# Mutating a nanobody against a DUF1579 protein

The target is a DUF1579 domain-containing protein from Acidobacteriota.

Target sequence: MESAMLSVKCQTRRASLGGALLLLAASFGLPAQGGFAQSAAGQRARPCAERPEARQFDFWVGEWDEEVGNKKARTNSVQLILGDCVVLENWAGAGGMNGKSFNFYNAAARKWHQTWVDDRGGVLEFAGEFKDGAMRFAGEASHSDGTKMTQRLTFFPLEKDRVRQLWEQSNDGGKTWAVVFDGVYLRKKPS

Starting nanobody, numbered sequentially along the chain: QVQLVETGGGLVQAGGSLRLSCVASGGTDDINYMGWFRQAPGKERDFVAGIYSKGGNTYYQDSVKGRFTISRDNAKNTVYLQMNSLKPEDTAVYYCKAVPTGFGHPTFFEDVWGRGTLVTVSS

The predicted pose of the binder on its target:
């Protein structure tokens, strides 16, 4: 395979945010640092819970059944952890495969990230953003034979109780895209 | 377990044609991508052509575009490679590969390979 979209680069260095770093702050009364504890009238600082960008994936939080056409029962338990900084996926597939993903907004990079790890040793990493009403991840992957491809993984909040997941691959550097998976999570009903 | 069996290789004169077949069996509901690779003596295994079952997107190595056609019969879980205008440099062992869907997650499961079928193109 000769085509390779080699890397999805995070936005560059943050050099431009500069300077505020550091420096010598630290006196009482200095407002320069983000003193979350000083700004809150509430109990403890919860910076991720209060950051709008970090809430952009909350539509996926919940207990889900997944259907692809004809219903192989697959489940996903998606939780907020670490003070709502991480959307944790706990996925259980019909064939007994299990996987987890950590999804988080990196405010310094202004990007969402997903890391997926499964019990077959698979590891995938994605960067993304919420745009045009969907969470849109992209990443590079390699087949076991070393050939490379570009992937994109999109989550659409259809309704409160329905989330569509679309997984696509490109073997020509993004010129054309094949659908690998297109399914809908249906929120489990309370029993 | 998915298993792949290739057939259709053989000896052919330059300019001739062959059709390779790859039949997938055992647990095939989750296969979304199949393709052909080839390995010439002393060389690394190279991609030849691939096809997705959903949407039918096809991909080809540049050196075979216009001469080779990949197709798929989902009812038979079979992928074909029609090879026309064969050249001596097409001589190789041709391998079929299948990639599972990953159960709705973008992960790479262990790829499944066939045992290969030899294609020899004489000048």
């Amino acid at each position: 395979m000769e085509s390779a979209m080699l890397s999805v680069k995070c936005q560059t260095r943050r050099a431009s945010l500069g300077g505020a770093l550091l420096l010598l702050a630290a006196s009482f009364g200095l407002p320069a640092q983000g003193g979350f504890a000083q700004s809150a009238a509430g109990q403890r600082a919860r910076p991720c819970a209060e950051r709008p960008e970090a809430r952009q994936f909350d539509f996926w939080v919940g207990e889900w059944d997944e259907e692809v056409g004809n219903k192989k029962a697959r489940t996903n338990s998606v939780q907020l952890i670490l003070g709502d900084c991480v959307v944790l996926e706990n996925w259980a597939g019909a064939g007994g495969m299990n996987g987890k993903s950590f999804n988080f907004y990196n405010a310094a990079a202004r990007k969402w990230h997903q890391t997926w790890v499964d019990d077959r040793g698979g590891v995938l990493e994605f960067a993304g953003e919420f745009k045009d009403g969907a969470m849109r991840f992209a990443g590079e992957a390699s087949h076991s034979d070393g050939t490379k491809m570009t992937q994109r993984l999109t989550f659409f909040p259809l309704e409160k109780d329905r989330v569509r997941q679309l997984w696509e691959q490109s073997n020509d550097g993004g010129k054309t895209w094949a659908v690998v998976f297109d399914g809908v999570y249906l929120r489990k009903k309370p029993s | 377990q998915v298993q792949l069996v290739e057939t259709g290789g053989g000896l052919v004169q330059a300019g001739g044609s062959l059709r390779l077949s790859c039949v997938a069996s055992g647990g095939t509901d989750d296969i979304n991508y199949m393709g052909w690779f080839r390995q010439a003596p002393g060389k690394e295994r190279d991609f030849v052509a691939g096809i997705y079952s959903k949407g039918g997107n096809t991909y080809y190595q540049d050196s075979v575009k216009g001469r080779f056609t990949i197709s798929r019969d989902n009812a038979k879980n079979t992928v074909y490679l029609q090879m026309n205008s064969l050249k001596p440099e097409d001589t190789a062992v041709y391998y079929c590969k299948a990639v599972p869907t990953g159960f709705g997650h973008p992960t790479f499961f262990e790829d499944v390979w066939g045992r290969g079928t030899l294609v020899t193109v004489s000048s």

Every structure and binding outcome here is a computed prediction, not a measurement.

## The CDR3 loop and its base

Is Lys97Leu/Glu110Asp worth making in the binder?

Probably not, as binding is predicted to fall. These CDR3 mutations remove a positive charge and shorten an acidic side chain. Neither the starting design nor the variant can be placed reliably on the target, so contacts cannot explain the decline. The starting design remains the running best.

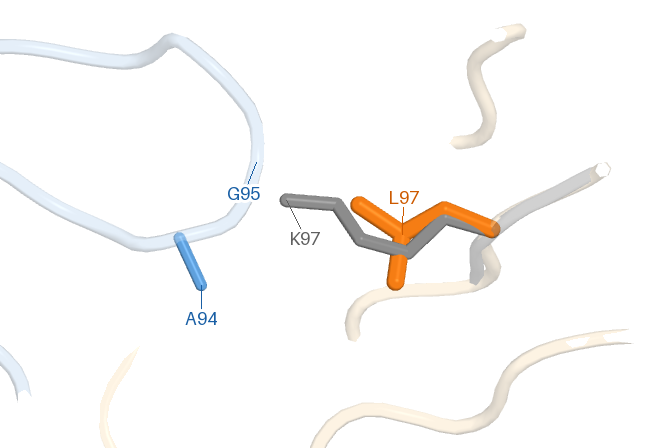
Lys97Leu near target Ala94 and Gly95, with the old binder laid onto the new pose, the old side chain gray, the new one orange and target residues blue. The close-ups each come from a single predicted structure, whose polar contacts are dashed; only those that persist from model to model count as bonds in the text.

Should the Phe103Gly variant bind worse than the running best?

No, it is expected to bind about as well. With or without this aromatic ring in CDR3, the binder's placement is uncertain. The mutation is not kept.

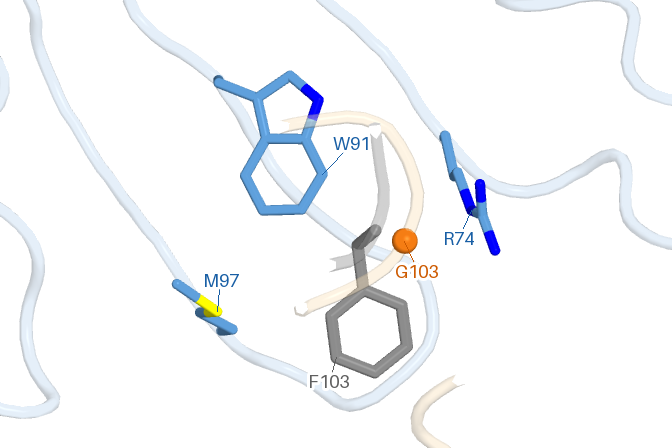
Phe103Gly with target Arg74, Trp91 and Met97.

What is the expected outcome of Lys97Tyr?

Predicted binding is impaired, and the mutation is dropped. Again there is no dependable pose to interpret. Both variants lacking the binder's Lys97 have fared worse, which suggests that its charge may be useful.

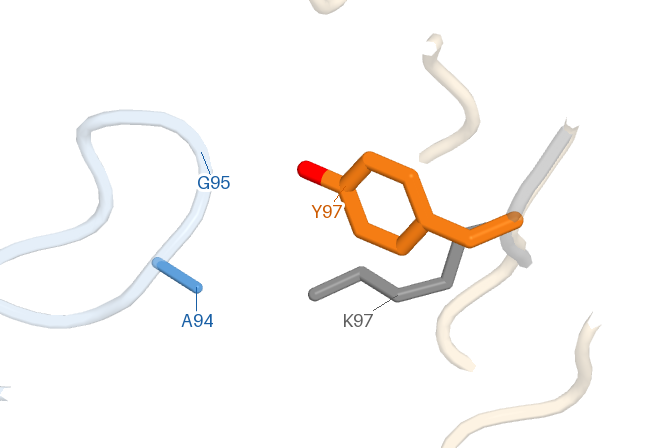
Lys97Tyr near target Ala94 and Gly95, with the old binder laid onto the new pose.

## CDR1 and CDR2

Is Tyr33Arg predicted to improve on the running best?

Yes, it is a predicted improvement, and the binder now adopts a well-defined pose. Its new Arg33, in CDR1, hydrogen-bonds to target His143 and Gln169 and lies against His143 and Met149. Arginine carries several hydrogen-bond donors on a long, flexible stalk, which plausibly suits this partly polar, partly greasy patch. Tyr33Arg is carried forward.

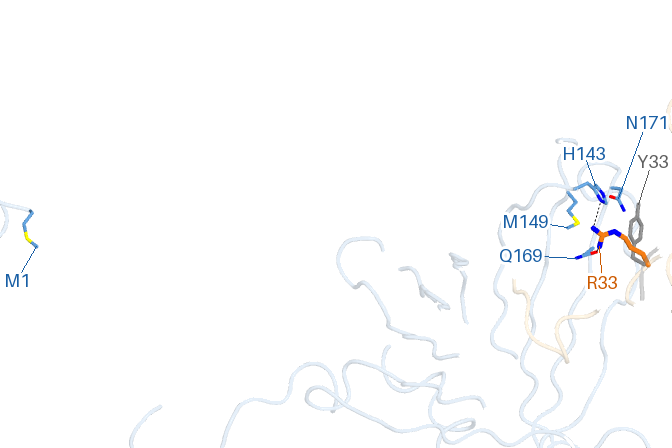
Tyr33Arg with target His143, Met149, Gln169 and Asn171.

Would Asn57Trp be worth adding?

Probably not, since a large loss of binding is predicted. The binder's Asn57, in CDR2, rests against target Ala178, whereas the tryptophan variant has no reliable placement. The bulky indole may not fit where a small amide does, and Asn57 stays.

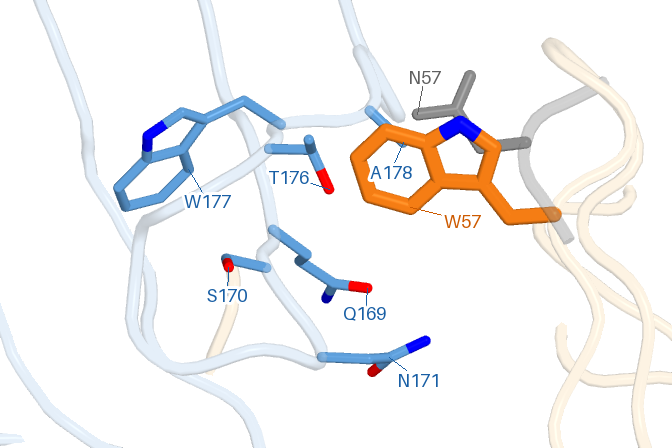
Asn57Trp with target Asn171, Thr176, Trp177 and Ala178.

Should Lys54Arg/Lys97Tyr weaken binding relative to the running best?

Yes, weaker binding is predicted, and the pair is set aside. Beforehand, the binder's Lys54 in CDR2 only grazes target Val179 and Val180, and its Lys97 has no consistent partner. Afterward, the whole pose is uncertain. Those sparse contacts explain little, though Lys97Tyr is a suspect because it was also unfavorable alone.

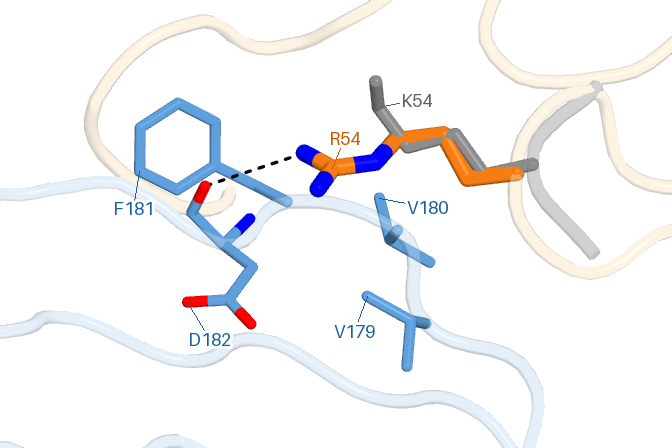
Lys54Arg with target Val179, Val180, Phe181 and Asp182.

## The far side of CDR3, with CDR1

How is Asp111Leu expected to compare with the running best?

Modelled binding is impaired. The binder's Asp111, late in CDR3, hydrogen-bonds to target Ser144. A leucine side chain cannot make that bond, which may be why the variant lacks a settled pose. Asp111 is retained.

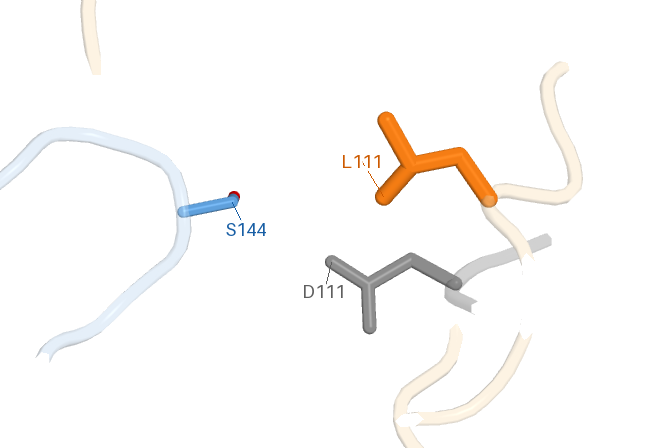
Asp111Leu near target Ser144, with the variant laid onto the earlier design's pose.

Is Arg33Asn/Phe108Tyr predicted to be an improvement?

No, the prediction is a large step backward, and neither mutation is kept. In the running best, Arg33 bonds to target His143 and Gln169, while Phe108 in CDR3 sits against target Gly122, Val123 and Leu124. The variant cannot be placed with confidence. Asparagine may be too short, or tyrosine's hydroxyl unwelcome on a nonpolar surface, but this trial cannot separate the two.

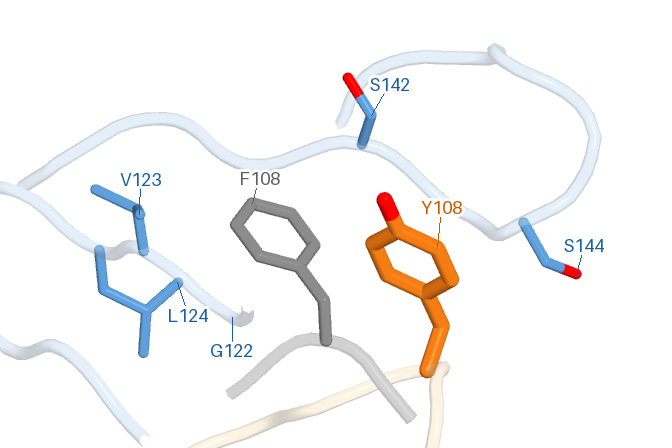
Phe108Tyr with target Gly122, Val123 and Leu124.

Is Arg33Thr/Thr107Arg worthwhile?

Probably not, as binding is predicted to fall sharply. The pair removes the binder's Arg33 and puts a long, charged side chain in place of its Thr107, which nestles against target Met97, Trp116 and Asp118. No clear pose remains, and the pair is discarded. Either mutation could be responsible, although both trials that remove Arg33 show large losses.

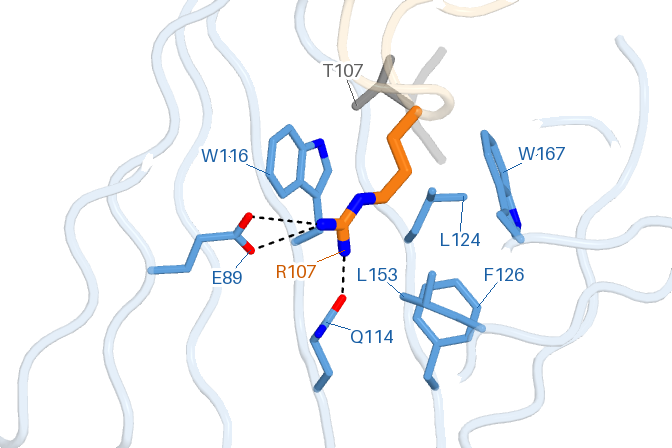
Thr107Arg with target Glu89, Trp116, Leu124 and Trp167.

Should Thr107His bind worse than the running best?

No, about the same binding is expected. The binder's histidine leans on target Leu124 instead of the threonine's partners, Met97, Trp116 and Asp118. One contact seems to compensate for the others, and with no clear gain, Thr107 stays.

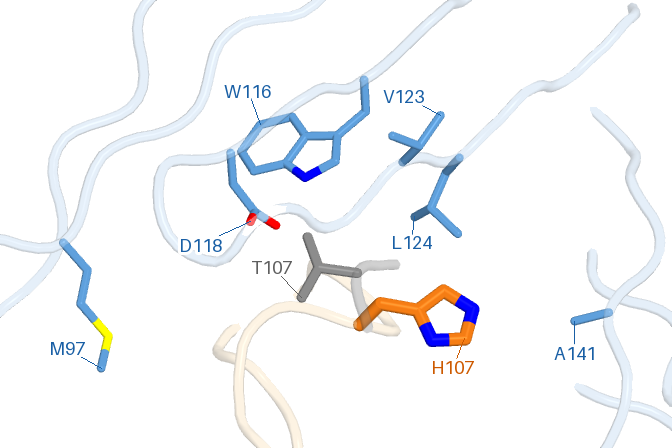
Thr107His with target Met97, Trp116, Asp118 and Leu124.

## CDR2 and the middle of CDR3

What outcome is expected from Lys54Arg/Phe103Gly?

Predicted binding improves, and both mutations join the running best. The binder's Arg54 rests on target Val179, which the lysine only brushed. Its Phe103 lay against target Arg74 and Trp91, with a backbone hydrogen bond to Arg74, whereas Gly103 just skims target Arg74 and Phe181.

Elsewhere, the binder's framework residues Phe37 and Phe47 meet target Thr147. Its Asp111 switches its hydrogen bond from target Ser144 to His143, as its Arg33 lets go of that histidine. The binder appears to reseat itself, perhaps helped by glycine's flexibility. Phe103Gly alone was neutral, but in a different background, so neither mutation can claim the gain.

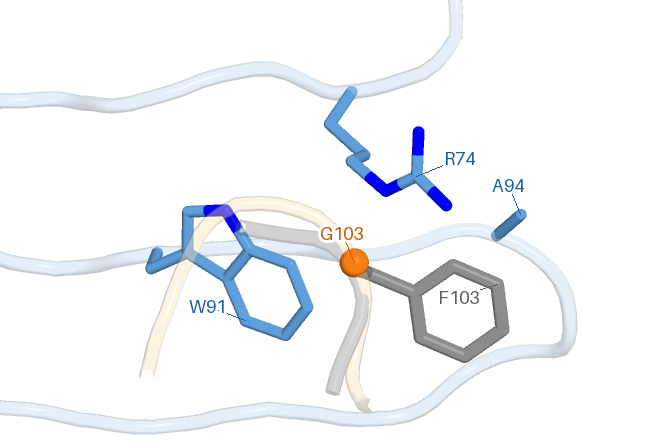
Phe103Gly with target Arg74, Trp91 and Ala94.

Does Tyr59Ile/Pro106Ala improve predicted binding?

No, it is a major predicted setback and is not adopted. The binder's Tyr59 touches target Asn171, and its Pro106 fits against the target's hydrophobic Leu124, Phe126, Leu153 and Trp167. With both replaced, the pose becomes unreliable. Lost packing at either site, or a loop no longer stiffened by proline, could account for this.

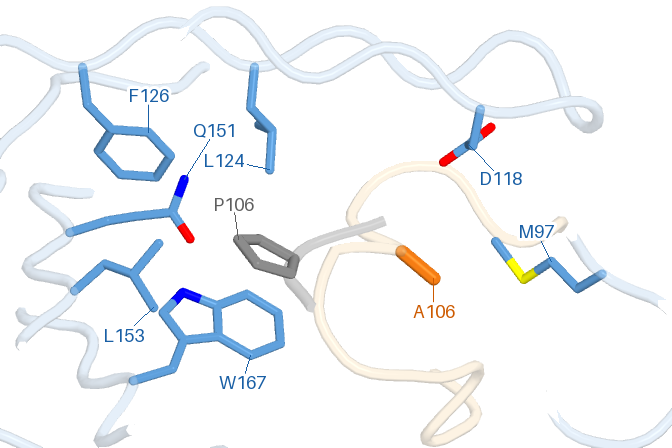
Pro106Ala near target Leu124, Phe126, Leu153 and Trp167, with the variant laid onto the earlier design's pose.

Is there a case for Arg54Trp/Thr107Tyr?

Probably not, given a steep predicted drop in binding. The binder's Arg54 contacts target Val179 and its Thr107 contacts target Trp116, but with large aromatics at both positions no convincing pose emerges. Crowding at either site is possible. The running best is unchanged.

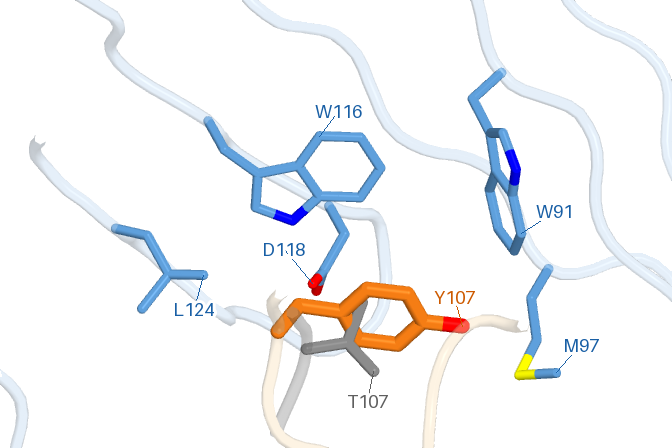
Thr107Tyr with target Trp91, Met97, Trp116, Asp118 and Leu124.

## The flanks of CDR3

Should Pro100Leu/Thr101Ile bind worse than the running best?

No, it is predicted to bind better, and both mutations are kept. Binder position 100 has no lasting target contact before or after, and position 101 goes from none to a light touch on target Val180.

The benefit may be indirect, through a change in loop shape. The binder's Arg33 and Lys97 gain hydrogen bonds to target His143, and its Asn57 gains one to target Thr176. In exchange, its His105 loses a bond to target Glu89, and its Phe108 and Phe109 leave target Leu124 and Met97, respectively.

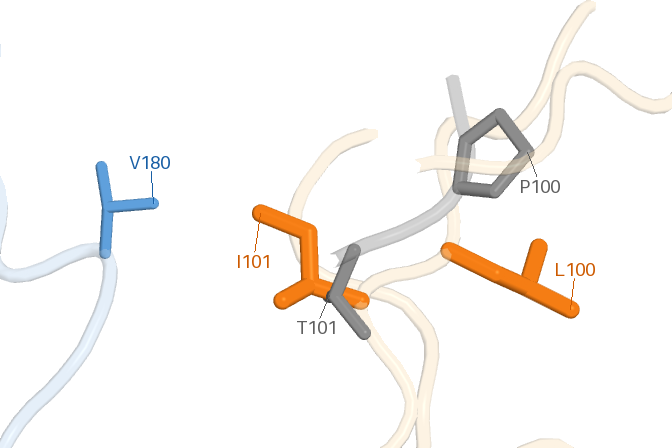
Pro100Leu/Thr101Ile with target Val180.

How is Glu110Asp expected to fare?

Computed binding is impaired, so Glu110 stays. The binder's glutamate has no stable target contact, and the shorter aspartate only brushes target Arg120. Meanwhile, the binder's Asn57 moves its hydrogen bond from target Thr176 to the backbone of Trp177. These small shifts do not explain the loss.

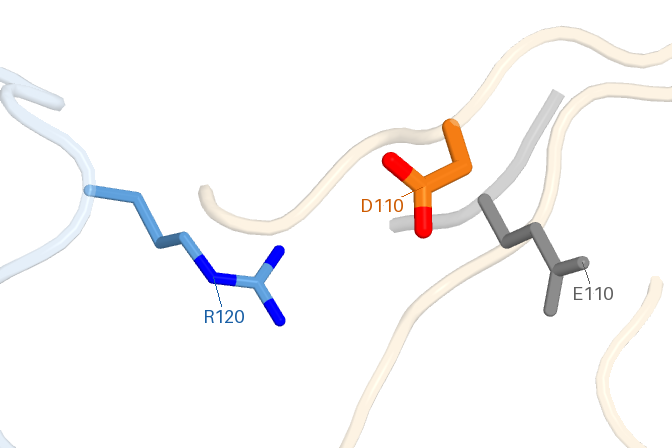
Glu110Asp with target Arg120.

Is Gly102Tyr predicted to be an advance on the running best?

Yes, an improvement is predicted, and the mutation is kept. The binder's Gly102 scarcely reached target Arg74, while Tyr102 lies against target Met97. Aromatic rings pair well with methionine, which may explain the gain. The binder's Phe108 also picks up target Asn98, its Asn32 leaves target Val180, and its Asn57 trades target Thr176 for the Trp177 backbone.

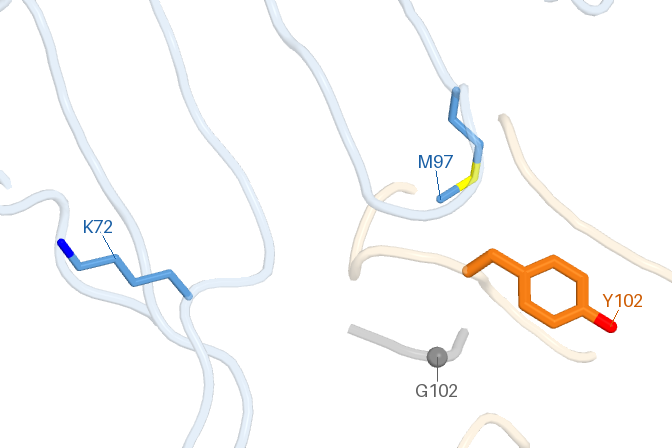
Gly102Tyr with target Lys72 and Met97.

## The whole interface

The best design overall carries Tyr33Arg/Lys54Arg/Pro100Leu/Thr101Ile/Gly102Tyr/Phe103Gly. It has a confidently modelled interface and is predicted to bind far better than the start.

Final sequence: QVQLVETGGGLVQAGGSLRLSCVASGGTDDINRMGWFRQAPGKERDFVAGIYSRGGNTYYQDSVKGRFTISRDNAKNTVYLQMNSLKPEDTAVYYCKAVLIYGGHPTFFEDVWGRGTLVTVSS

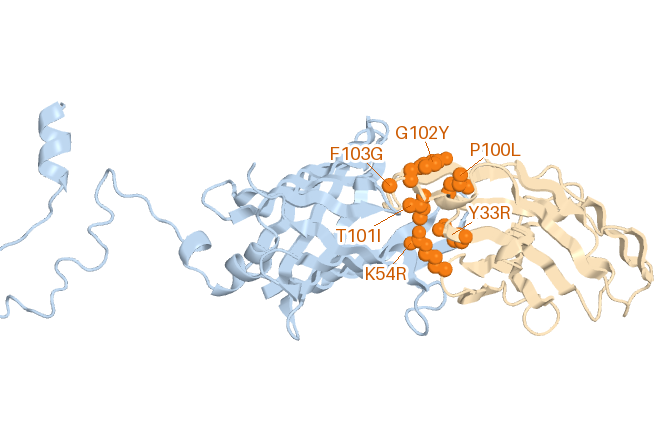
The final complex, with the target pale blue, the binder pale orange and side chains that differ from the start as orange spheres.

The predictions favor a CDR3 that lays rings against the target's tryptophans and Met97. The binder's Tyr102, His105, Pro106 and Phe108 together cover target Trp91, Met97, Trp116 and Trp167. Among them, its compact Thr107 hydrogen-bonds to target Trp116 and Asp118, and its Gly103 backbone bonds to target Arg74.

Around target His143 and Asp145, they favor charged partners: binder Asp111 bonds to the histidine, and binder Lys97 forms a salt bridge with the aspartate. The binder's Val99, Phe109, Phe37 and Phe47 add nonpolar packing from target His143 to Thr147. Arginine is favored at binder position 33, where it first brought a defined pose, although it is not among the final design's main contacts. In CDR2, Tyr52 and Asn57 supply hydrogen bonds to target Gln169, Asn171 and the Trp177 backbone, with Tyr59 packing alongside.

The predictions disfavor tryptophan at binder position 57, tyrosine at 97, aspartate at 110 and leucine at 111. On the weaker evidence of paired mutations, they also caution against replacing Arg33, Tyr59, Pro106 or Phe108, and against tryptophan at 54 or arginine or tyrosine at 107.